Target, bacterial large ribosomal subunit protein bL17: MRHRVNGNRLSRVYEVRKALIKNLETSLFKSERIVTTLAKAKVLRGSAEKLITLAKKGGLSNIRRIEQSIKEKSVLFKLLNVIAPRFKDRNGGYTRIIKYKNRKGDDALVVMIELVVRQKKEKKIKKGEKPEEKGKEAEAQAPAKK

Starting minibinder: HEEGEGDEEEDRRLEYIFYRLLKRMGGLDEEQIRKFVEEFKQYSREEKREVIRELMRELEKFEEFEEEYEEEEEQ

In silico complex, binder last:
């Protein structure tokens, strides 16, 4: 049952790794943004984007493959019917990784990974994200004169 | 293959280490951790040590340090 490892018990470590990745996938699709280590985010990015691609293609075989990773039915439904449609005009690049900790103490490099197109559920909206209301109006828009 | 009383302490120690490693990986829920630990308890001590060794290698791939142990490495 294990591929090239003869020890039966070593498949247990693979199962732990798989369980971790599946949980990360489910969490990412459920909240659309999670905080984790950079190493986990890199692995999650690849696996999550494959699931989005499968969801975009649809069909029973692709859905079954998604079900092997996404166990929560509500998250599966969201991936197929809410998340995947957001990316019908995009081919890849469905997630992004953002440095979350910028001081020290992030030797584990804590990052945020999120869907590039997310539903807006930031409940702490400070009266219209005005922090950039003065920094993004002039030269930020003048890229056309090139 | 002789059974001393130290067998139980070593088993508990290995089980604790395994549990701690699973917690440090982060991202596993309690039910998953419990299932993995219950299965781990059934391994022989030698198997337990081997699984721990391999799990530590997997942790290195993920760089699982939730603690900022050296958030102060620059002056």
């Amino acid at each position: 049952m294990r591929h090239r490892v003869n020890g039966n018990r070593l498949s247990r470590v693979y199962e732990v790794r798989k369980a971790l990745i599946k949980n990360l996938e489910t969490s990412l699709f459920k909240s659309e943004r999670i905080v984790t280590t950079l190493a986990k985010a890199k692995v999650l990015r690849g696996s999550a984007e494959k699931l989005i691609t499968l969801a975009k293609k649809g069909g029973l075989s692709n859905i079954r493959r998604i079900e092997q990773s996404i166990k929560e039915k509500s998250v599966l439904f969201k991936l197929l019917n809410v998340i995947a449609p957001r990316f019908k005009d995009r081919n890849g690049g469905y997630t992004r990784i953002i440095k979350y900790k910028n001081r020290k103490g992030d030797d584990a490099l804590v990052v945020m990974i999120e869907l590039v197109v997310r539903q807006k559920k930031e409940k702490k909206i400070k009266k219209g994200e005005k922090p950039e209301e003065k920094g993004k109006e002039a030269e930020a828009q003048a890229p056309a004169k090139k | 293959h002789e059974e001393g009383e130290g067998d139980e302490e070593e088993d508990r120690r290995l089980e604790y280490i395994f549990y701690r490693l699973l917690k440090r990986m982060g991202g596993l829920d309690e039910e998953q951790i419990r299932k993995f630990v219950e299965e781990f308890k059934q391994y022989s001590r030698e198997e337990k040590r081997e699984v721990i060794r391999e799990l530590m290698r997997e942790l290195e791939k993920f760089e699982e340090f939730e603690e900022e142990y050296e958030e102060e490495e620059e002056q």

Every structure here was predicted, and the effect of each change was inferred from those predictions rather than measured.

## Trial 1: M25L and E39D

Binder M25, in helix 1, lay against target V16 and L20, while E39, in helix 2, formed a salt bridge with target R12. If the binder took on M25L and E39D, its engagement was predicted to improve, so this became the incumbent. The pose shifted. L25 kept target L20 and a backbone hydrogen bond to K40 but left V16, and D39 kept the salt bridge. Both changes preserved the chemistry, and the contacts did not explain the gain.

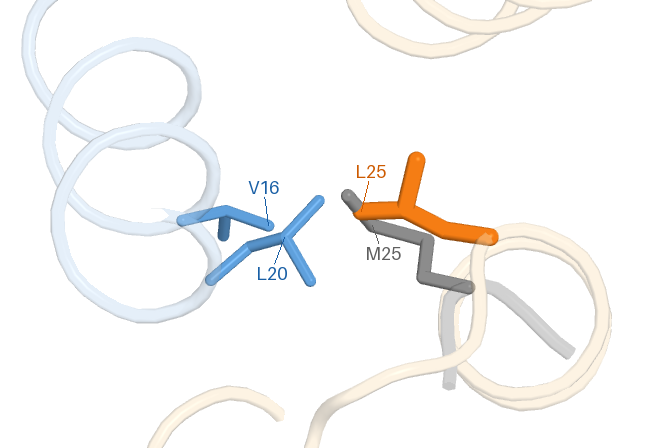
M25L beside target V16 and L20, with the old side chain gray, the new one orange and target residues blue. The close-ups each come from a single predicted structure, whose polar contacts are dashed; a bond that most other predictions lack is treated as absent in the text.

## Trial 2: F36G and E70L

Binder F36, in helix 2, covered target R12, E15, V16 and A19, whereas E70, in helix 4, had no stable contact. Following F36G and E70L, predicted binding was far worse than the incumbent's. No reliable pose emerged. Glycine removes the ring and tends to destabilize helices, making F36G the likelier cause, though it was not tested alone.

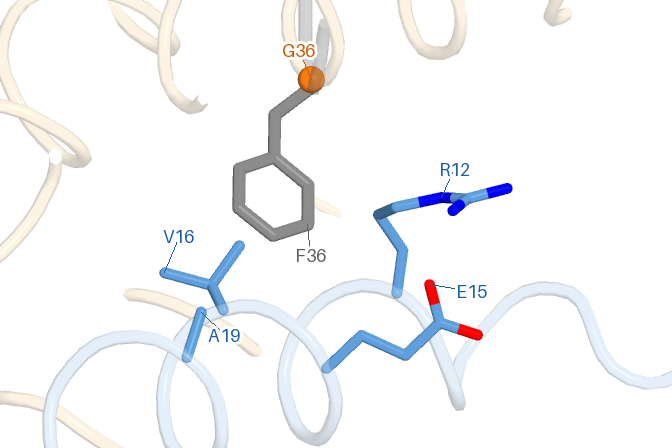
F36G laid onto the earlier pose, with target R12, E15, V16 and A19.

## Trial 3: E70Q and E73Q

In binder helix 4, E70 had no lasting contact and E73 only grazed target K99. The E70Q/E73Q variant's predicted affinity was about the same, and the incumbent stayed. In a shifted pose, Q70 reached target L109, Q73 made no regular contact, and binder D39 stopped packing against target R12. These peripheral charges seemed to matter little.

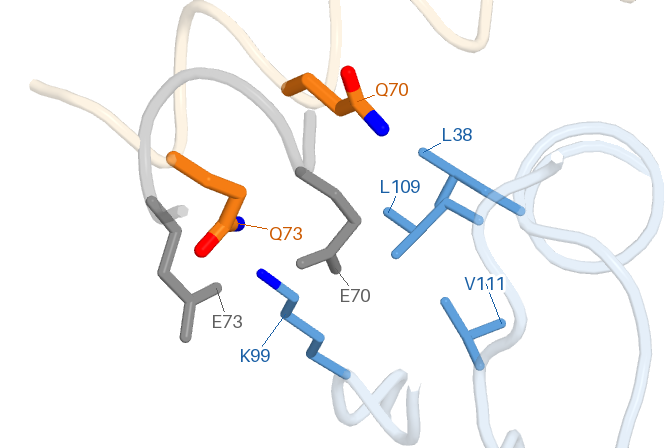
E70Q and E73Q with target L38, K99, L109 and V111.

## Trial 4: F62Y and E68D

Binder F62, in helix 3, rested on target L20, A39 and V43, while E68, in helix 4, had no steady partner. The computed call for F62Y and E68D was essentially no change, so neither was kept. Y62 hydrogen-bonded to target R17 and retained A39 but left L20 and V43. D68 stayed unengaged, and binder D39 lost its hold on target R12. The new polar contact may have offset these losses.

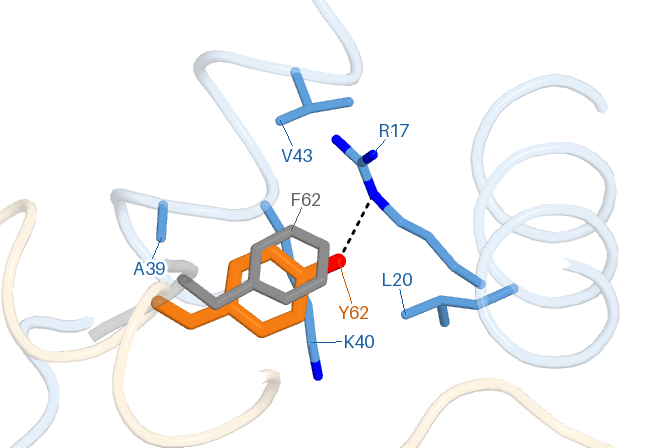
F62Y with target R17, L20, A39, K40 and V43.

## Trial 5: E50L and E54Q

In binder helix 3, E50 brushed target L10, and E54 packed against L10 and V13. With E50L and E54Q, engagement was expected to be impaired, and both were dropped. L50 found no stable partner, while Q54 stayed on target L10 and hydrogen-bonded to its backbone but lost V13. Removing two negative charges near an arginine-rich stretch of the target plausibly cost more than that bond returned.

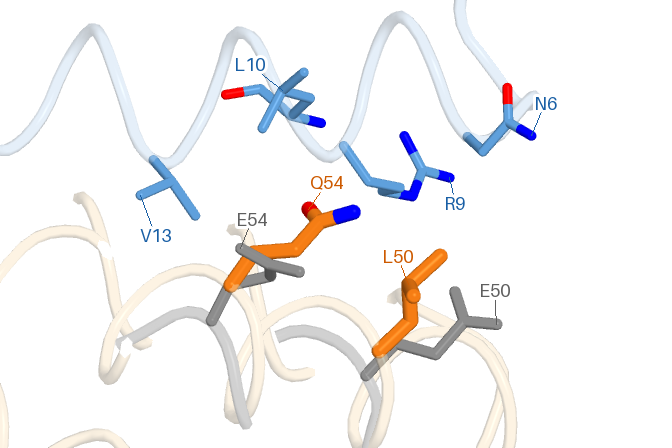
E54Q and E50L with target N6, R9, L10 and V13.

## Trial 6: Q32N and E66V

Binder Q32, in helix 2, hydrogen-bonded to target N23, and loop residue E66 lay against target L38 and A39. Following Q32N and E66V, modelled binding fell far below the incumbent's. The complex could not be placed with confidence. Asparagine may have been too short to reach target N23, or branched valine may have suited the loop poorly.

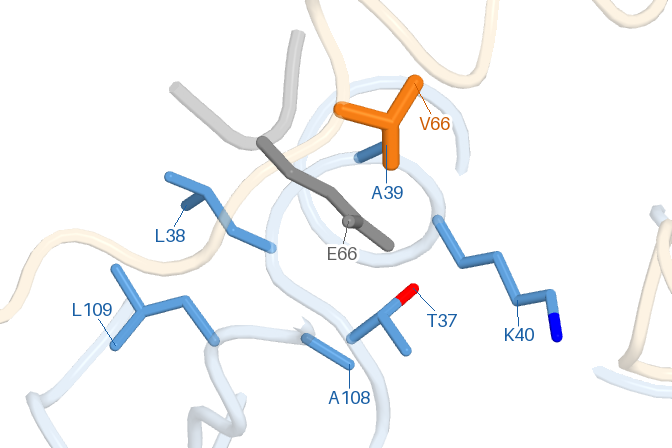
E66V laid onto the earlier pose, near target L38, A39 and A108.

## Trial 7: Y43L and E74N

Binder Y43, in the loop after helix 2, packed against target R9 and R12 and hydrogen-bonded to R12. E74, in helix 4, had no steady contact. The Y43L/E74N variant's predicted affinity increased, making it the incumbent. L43 kept only the packing on target R12, and N74 remained unengaged. The hydrogen bond thus appeared dispensable. Leucine may fit well along arginine's aliphatic stem, though the gain could not be assigned to either change.

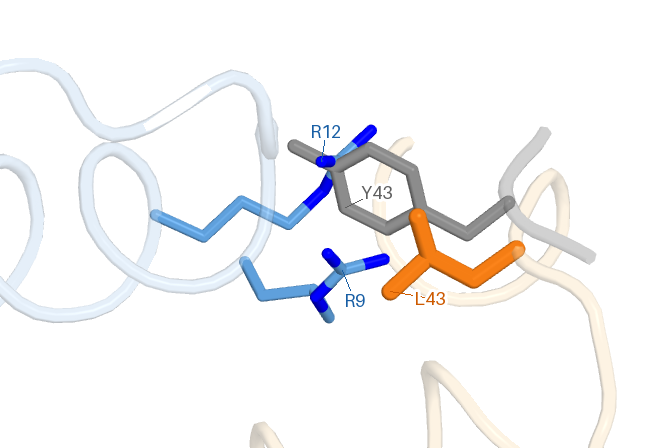
Y43L beside target R9 and R12.

## Trial 8: E54R and E58R

In binder helix 3, E54 and E58 both lay against target V13, and E58 formed a salt bridge with R17. The computed call for E54R and E58R was a large loss, and they were discarded. No dependable pose remained. Placing two arginines beside target R17 probably turned attraction into repulsion.

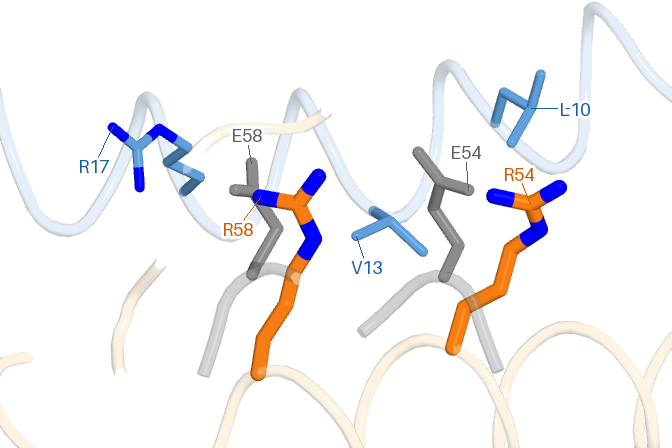
E58R and E54R with target L10, V13 and R17.

## Trial 9: F36W and D39Y

In binder helix 2, F36 sat on target E15, V16 and A19, and D39 by now only skimmed R12. If the binder took on F36W and D39Y, engagement was predicted to be severely impaired, so the incumbent stood. The variant had no trustworthy pose. Two larger side chains on the same helix face may have crowded the target, and an acid near target R12 was lost too.

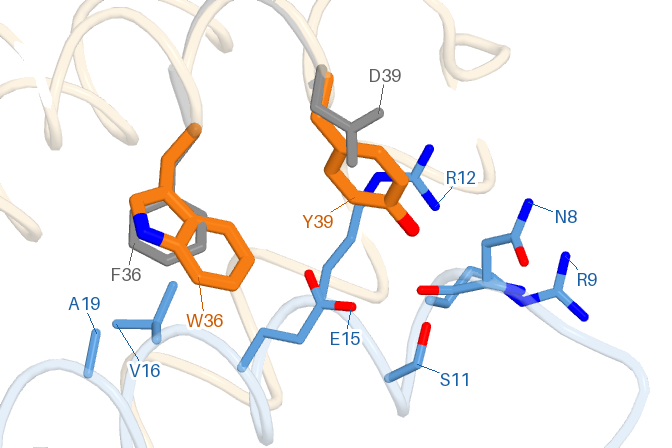
F36W and D39Y laid onto the earlier pose, near target R12, E15, V16 and A19.

## Trial 10: E58W and K61Y

Binder E58 contacted target V13 and paired with R17, while K61, a helical turn along, had no regular partner. Following E58W and K61Y, the target was predicted to be bound far less well than by the incumbent. The placement became uncertain. Bulky, rigid rings may not have fitted beside target V13 and R17, although neither change was isolated.

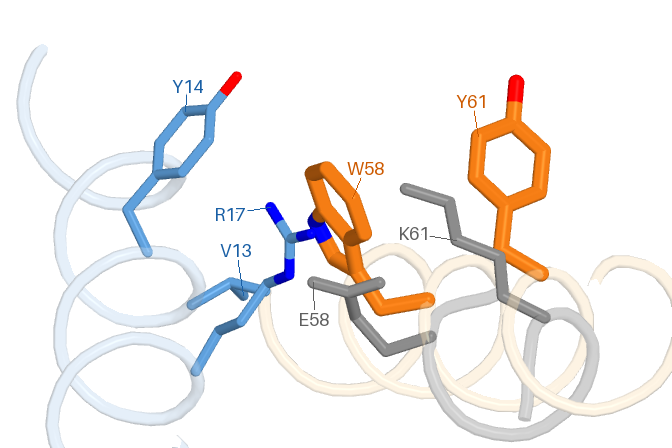
E58W and K61Y with target V13, Y14 and R17.

## Trial 11: L25F and E70R

Binder L25 packed on target L20 and made a backbone hydrogen bond to K40, while E70 was unengaged. The L25F/E70R variant's computed affinity decreased, and it was set aside. F25 kept those contacts and added target V16, while R70 grazed target D107, A108 and L109. The contacts offered no clear explanation, though ring bulk or added positive charge facing a basic target could have hurt.

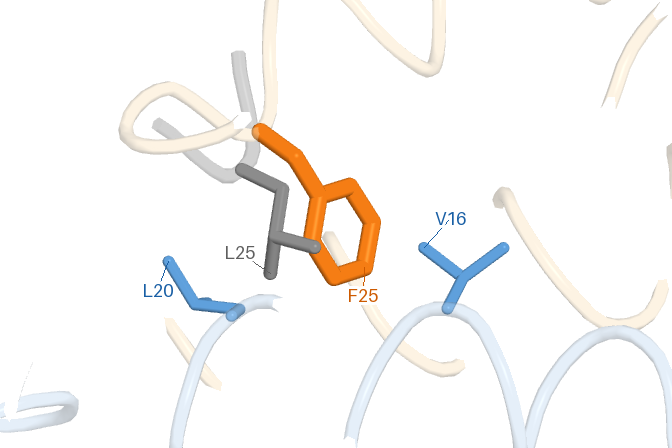
L25F beside target V16 and L20.

## Trial 12: D39Y and E58Y

Binder D39 lightly touched target R12, and E58 lay on target V13 while pairing with R17. The predicted call for D39Y and E58Y was a heavy loss, leaving the incumbent in place. No convincing pose was found. Acids near target arginines had again given way to aromatics, but both positions had so far taken rings only alongside other changes, so the blame stayed shared.

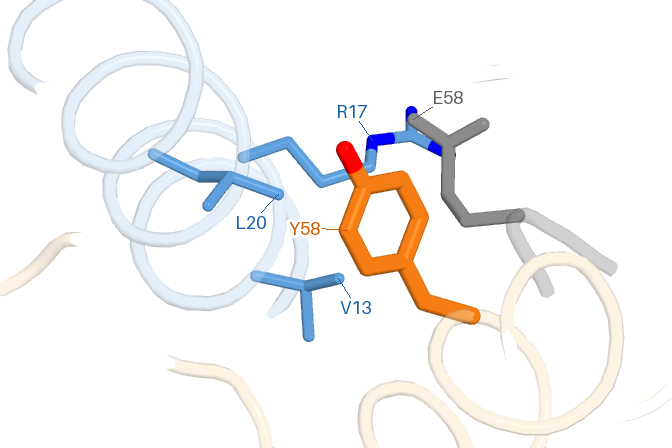
E58Y with target V13, R17 and L20.

## Trial 13: E50D and K61E

In the incumbent, binder E50 packed against target R9 and formed a salt bridge with it, whereas K61 had no stable contact. With E50D and K61E, engagement was expected to be roughly preserved, and neither was adopted here. D50 kept both interactions with target R9, and E61 found no partner. A shorter acid apparently served equally well at position 50.

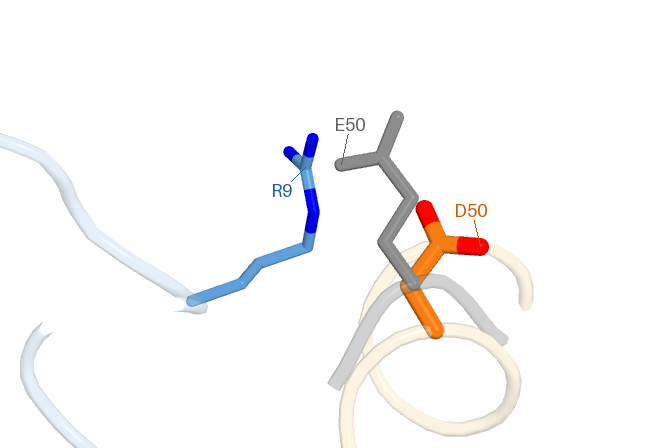
E50D beside target R9.

## Trial 14: L43K and E71P

Binder L43 rested on target R12, and E71, in helix 4, just reached target K99. Following L43K and E71P, predicted binding was worse than the incumbent's, so both were dropped. K43 still packed on target R12 but brought a like charge close to it, and P71 had no steady contact. The pose shifted, separating binder V51, F65 and Y69 from target R9, A39 and L38, respectively. Repulsion and proline's disruption of a helix were both plausible causes.

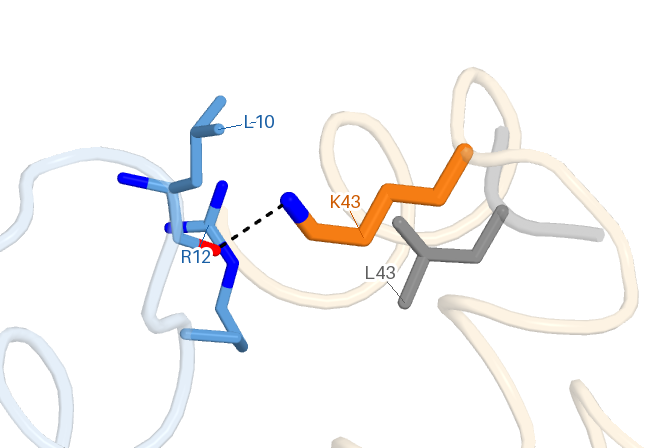
L43K with target L10 and R12.

## Trial 15: F36L and E66L

Binder F36 covered target E15, V16 and A19, and E66 lay against target L38 and A108. The F36L/E66L variant's modelled affinity dropped steeply, and it was not kept. Its pose could not be determined reliably. Every variant replacing F36 had now fared this way, suggesting a close fit for phenylalanine, though a leucine at 66 could also have contributed.

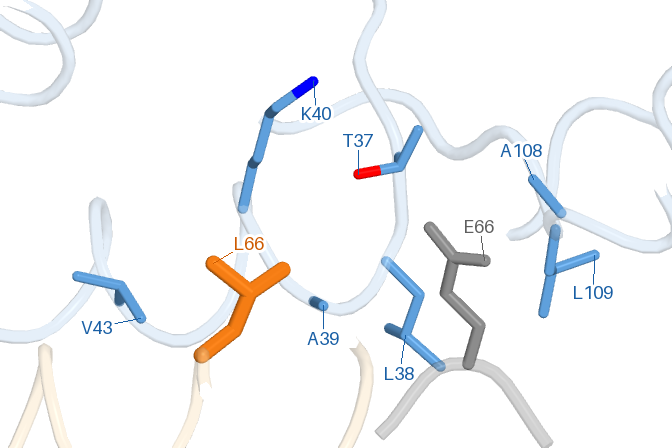
E66L laid onto the earlier pose, near target L38, A39 and A108.

## Trial 16: F62M and E66D

Binder F62 contacted target L20, A39, K40 and V43, with E66 on target L38 and A108. The computed call for F62M and E66D was little or no change, and the incumbent remained. In a shifted pose, M62 packed on target R17, L20 and K40 and made a backbone hydrogen bond to T37. D66 disengaged, and binder F65 left target A39 and K42. Flexible methionine seemed an adequate substitute for the ring, and E66's packing looked expendable.

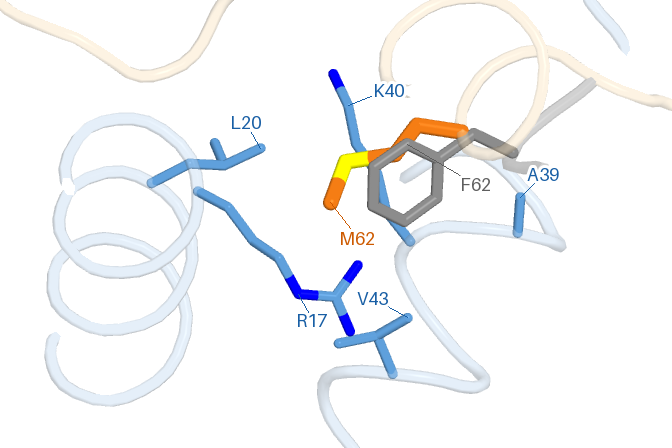
F62M with target R17, L20, A39, K40 and V43.

## Trial 17: L43R and Y69L

Binder L43 packed on target R12, and Y69, in helix 4, on target L38 and K42. If the binder took on L43R and Y69L, engagement was predicted to weaken, so neither was carried forward. R43 stayed against target R12, putting positive charges together as lysine had. The pose moved, L69 had no lasting contact, and binder F65 lost target A39 and K42. Repulsion fitted both basic replacements at 43, but losing the tyrosine may also have mattered.

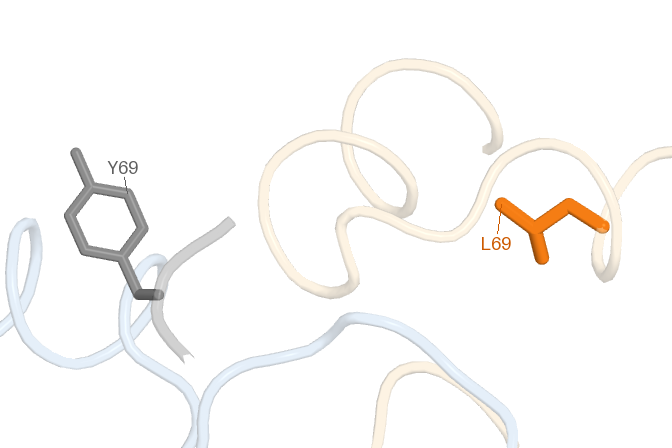
Y69L with the old binder laid onto the new pose and no target residue close enough to draw.

## Trial 18: D29T and E58M

Binder loop residue D29 grazed target N23, while E58 packed on target V13 and formed a salt bridge with R17. Following D29T and E58M, predicted binding was better than the incumbent's, and the variant took its place. T29 still only grazed target N23, while M58 packed on V13 and R17. The salt bridge was therefore not required. Slim, flexible methionine may cover the valine and the arginine's stem more easily than a ring, though D29T may share the credit.

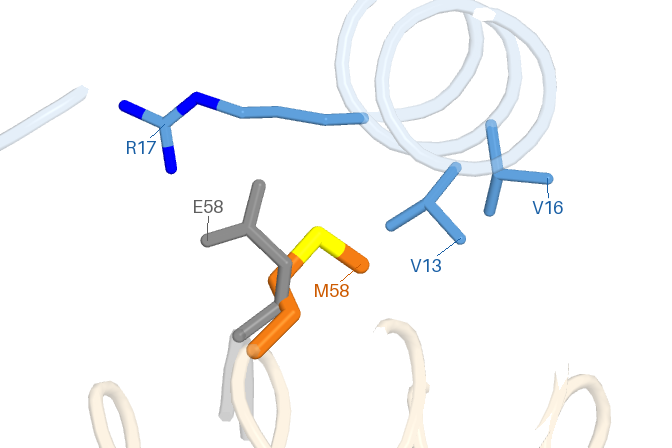
E58M with target V13, V16 and R17.

## Trial 19: V51T and K61E

In binder helix 3, V51 packed against target R9, and K61 still had no steady partner. The V51T/K61E variant's predicted affinity increased, and it became the incumbent. The pose shifted, leaving T51 just touching target V13. E61 formed a salt bridge with target R17, which binder F62 now also packed against, while binder F65, E66 and Y69 lost target K42, A39 and L38, respectively. E61 had found no partner in trial 13, so replacing E58 may have freed target R17 for it, or V51T may have helped reposition the helix.

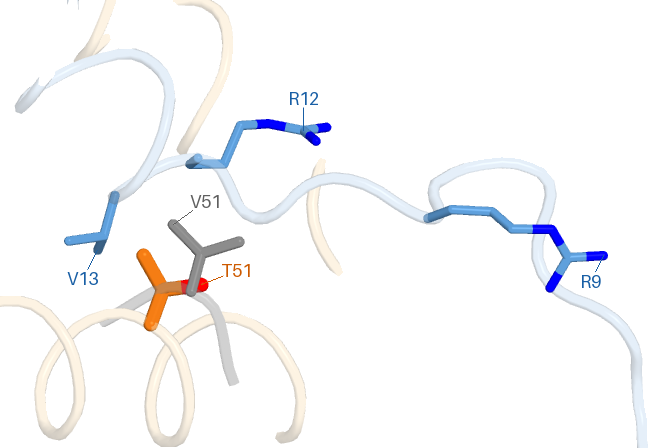
V51T with target R9, R12 and V13.

## The resulting design

The best design overall carried M25L, D29T, E39D, Y43L, V51T, E58M, K61E and E74N. It had a confidently modelled interface and was predicted to bind far better than the start.

Final sequence: HEEGEGDEEEDRRLEYIFYRLLKRLGGLTEEQIRKFVEDFKQLSREEKRETIRELMRMLEEFEEFEEEYEEEENQ

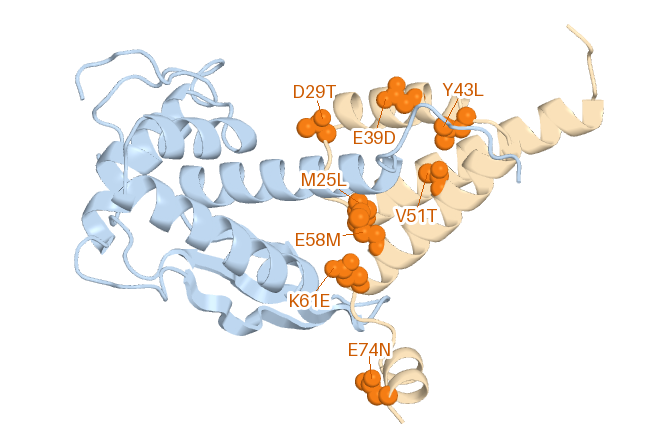
The final complex, with the target pale blue, the binder pale orange and side chains that differ from the start as orange spheres.

## What this target wants

The predictions favored nonpolar cover along the target helix spanning R12 to N23. Binder L22, L25, L28 and F36 covered target V16, A19 and L20, with phenylalanine the only residue at 36 that gave a reliable pose. Binder Q32 and the G27 backbone hydrogen-bonded to target N23, and the L25 backbone to K40. Binder F62 spanned target R17, L20, A39, K40 and V43, though tyrosine or methionine there scored similarly. Binder F65 added packing on target A108.

Around the target's arginines, the predictions favored aliphatic packing with acids nearby: binder L43 on target R12, M58 on V13 and R17, E54 on V13, and E61 paired with R17.

They disfavored positive charge at binder 43, 54 and 58, aromatics at 25, 39 and 58, neutralizing 50 and 54 together, shortening Q32, and valine or leucine at 66. Conservative polar swaps in helix 4 appeared tolerated. Because every trial paired two changes, these preferences are best supported where a pattern recurred, as at binder positions 36, 43 and 58.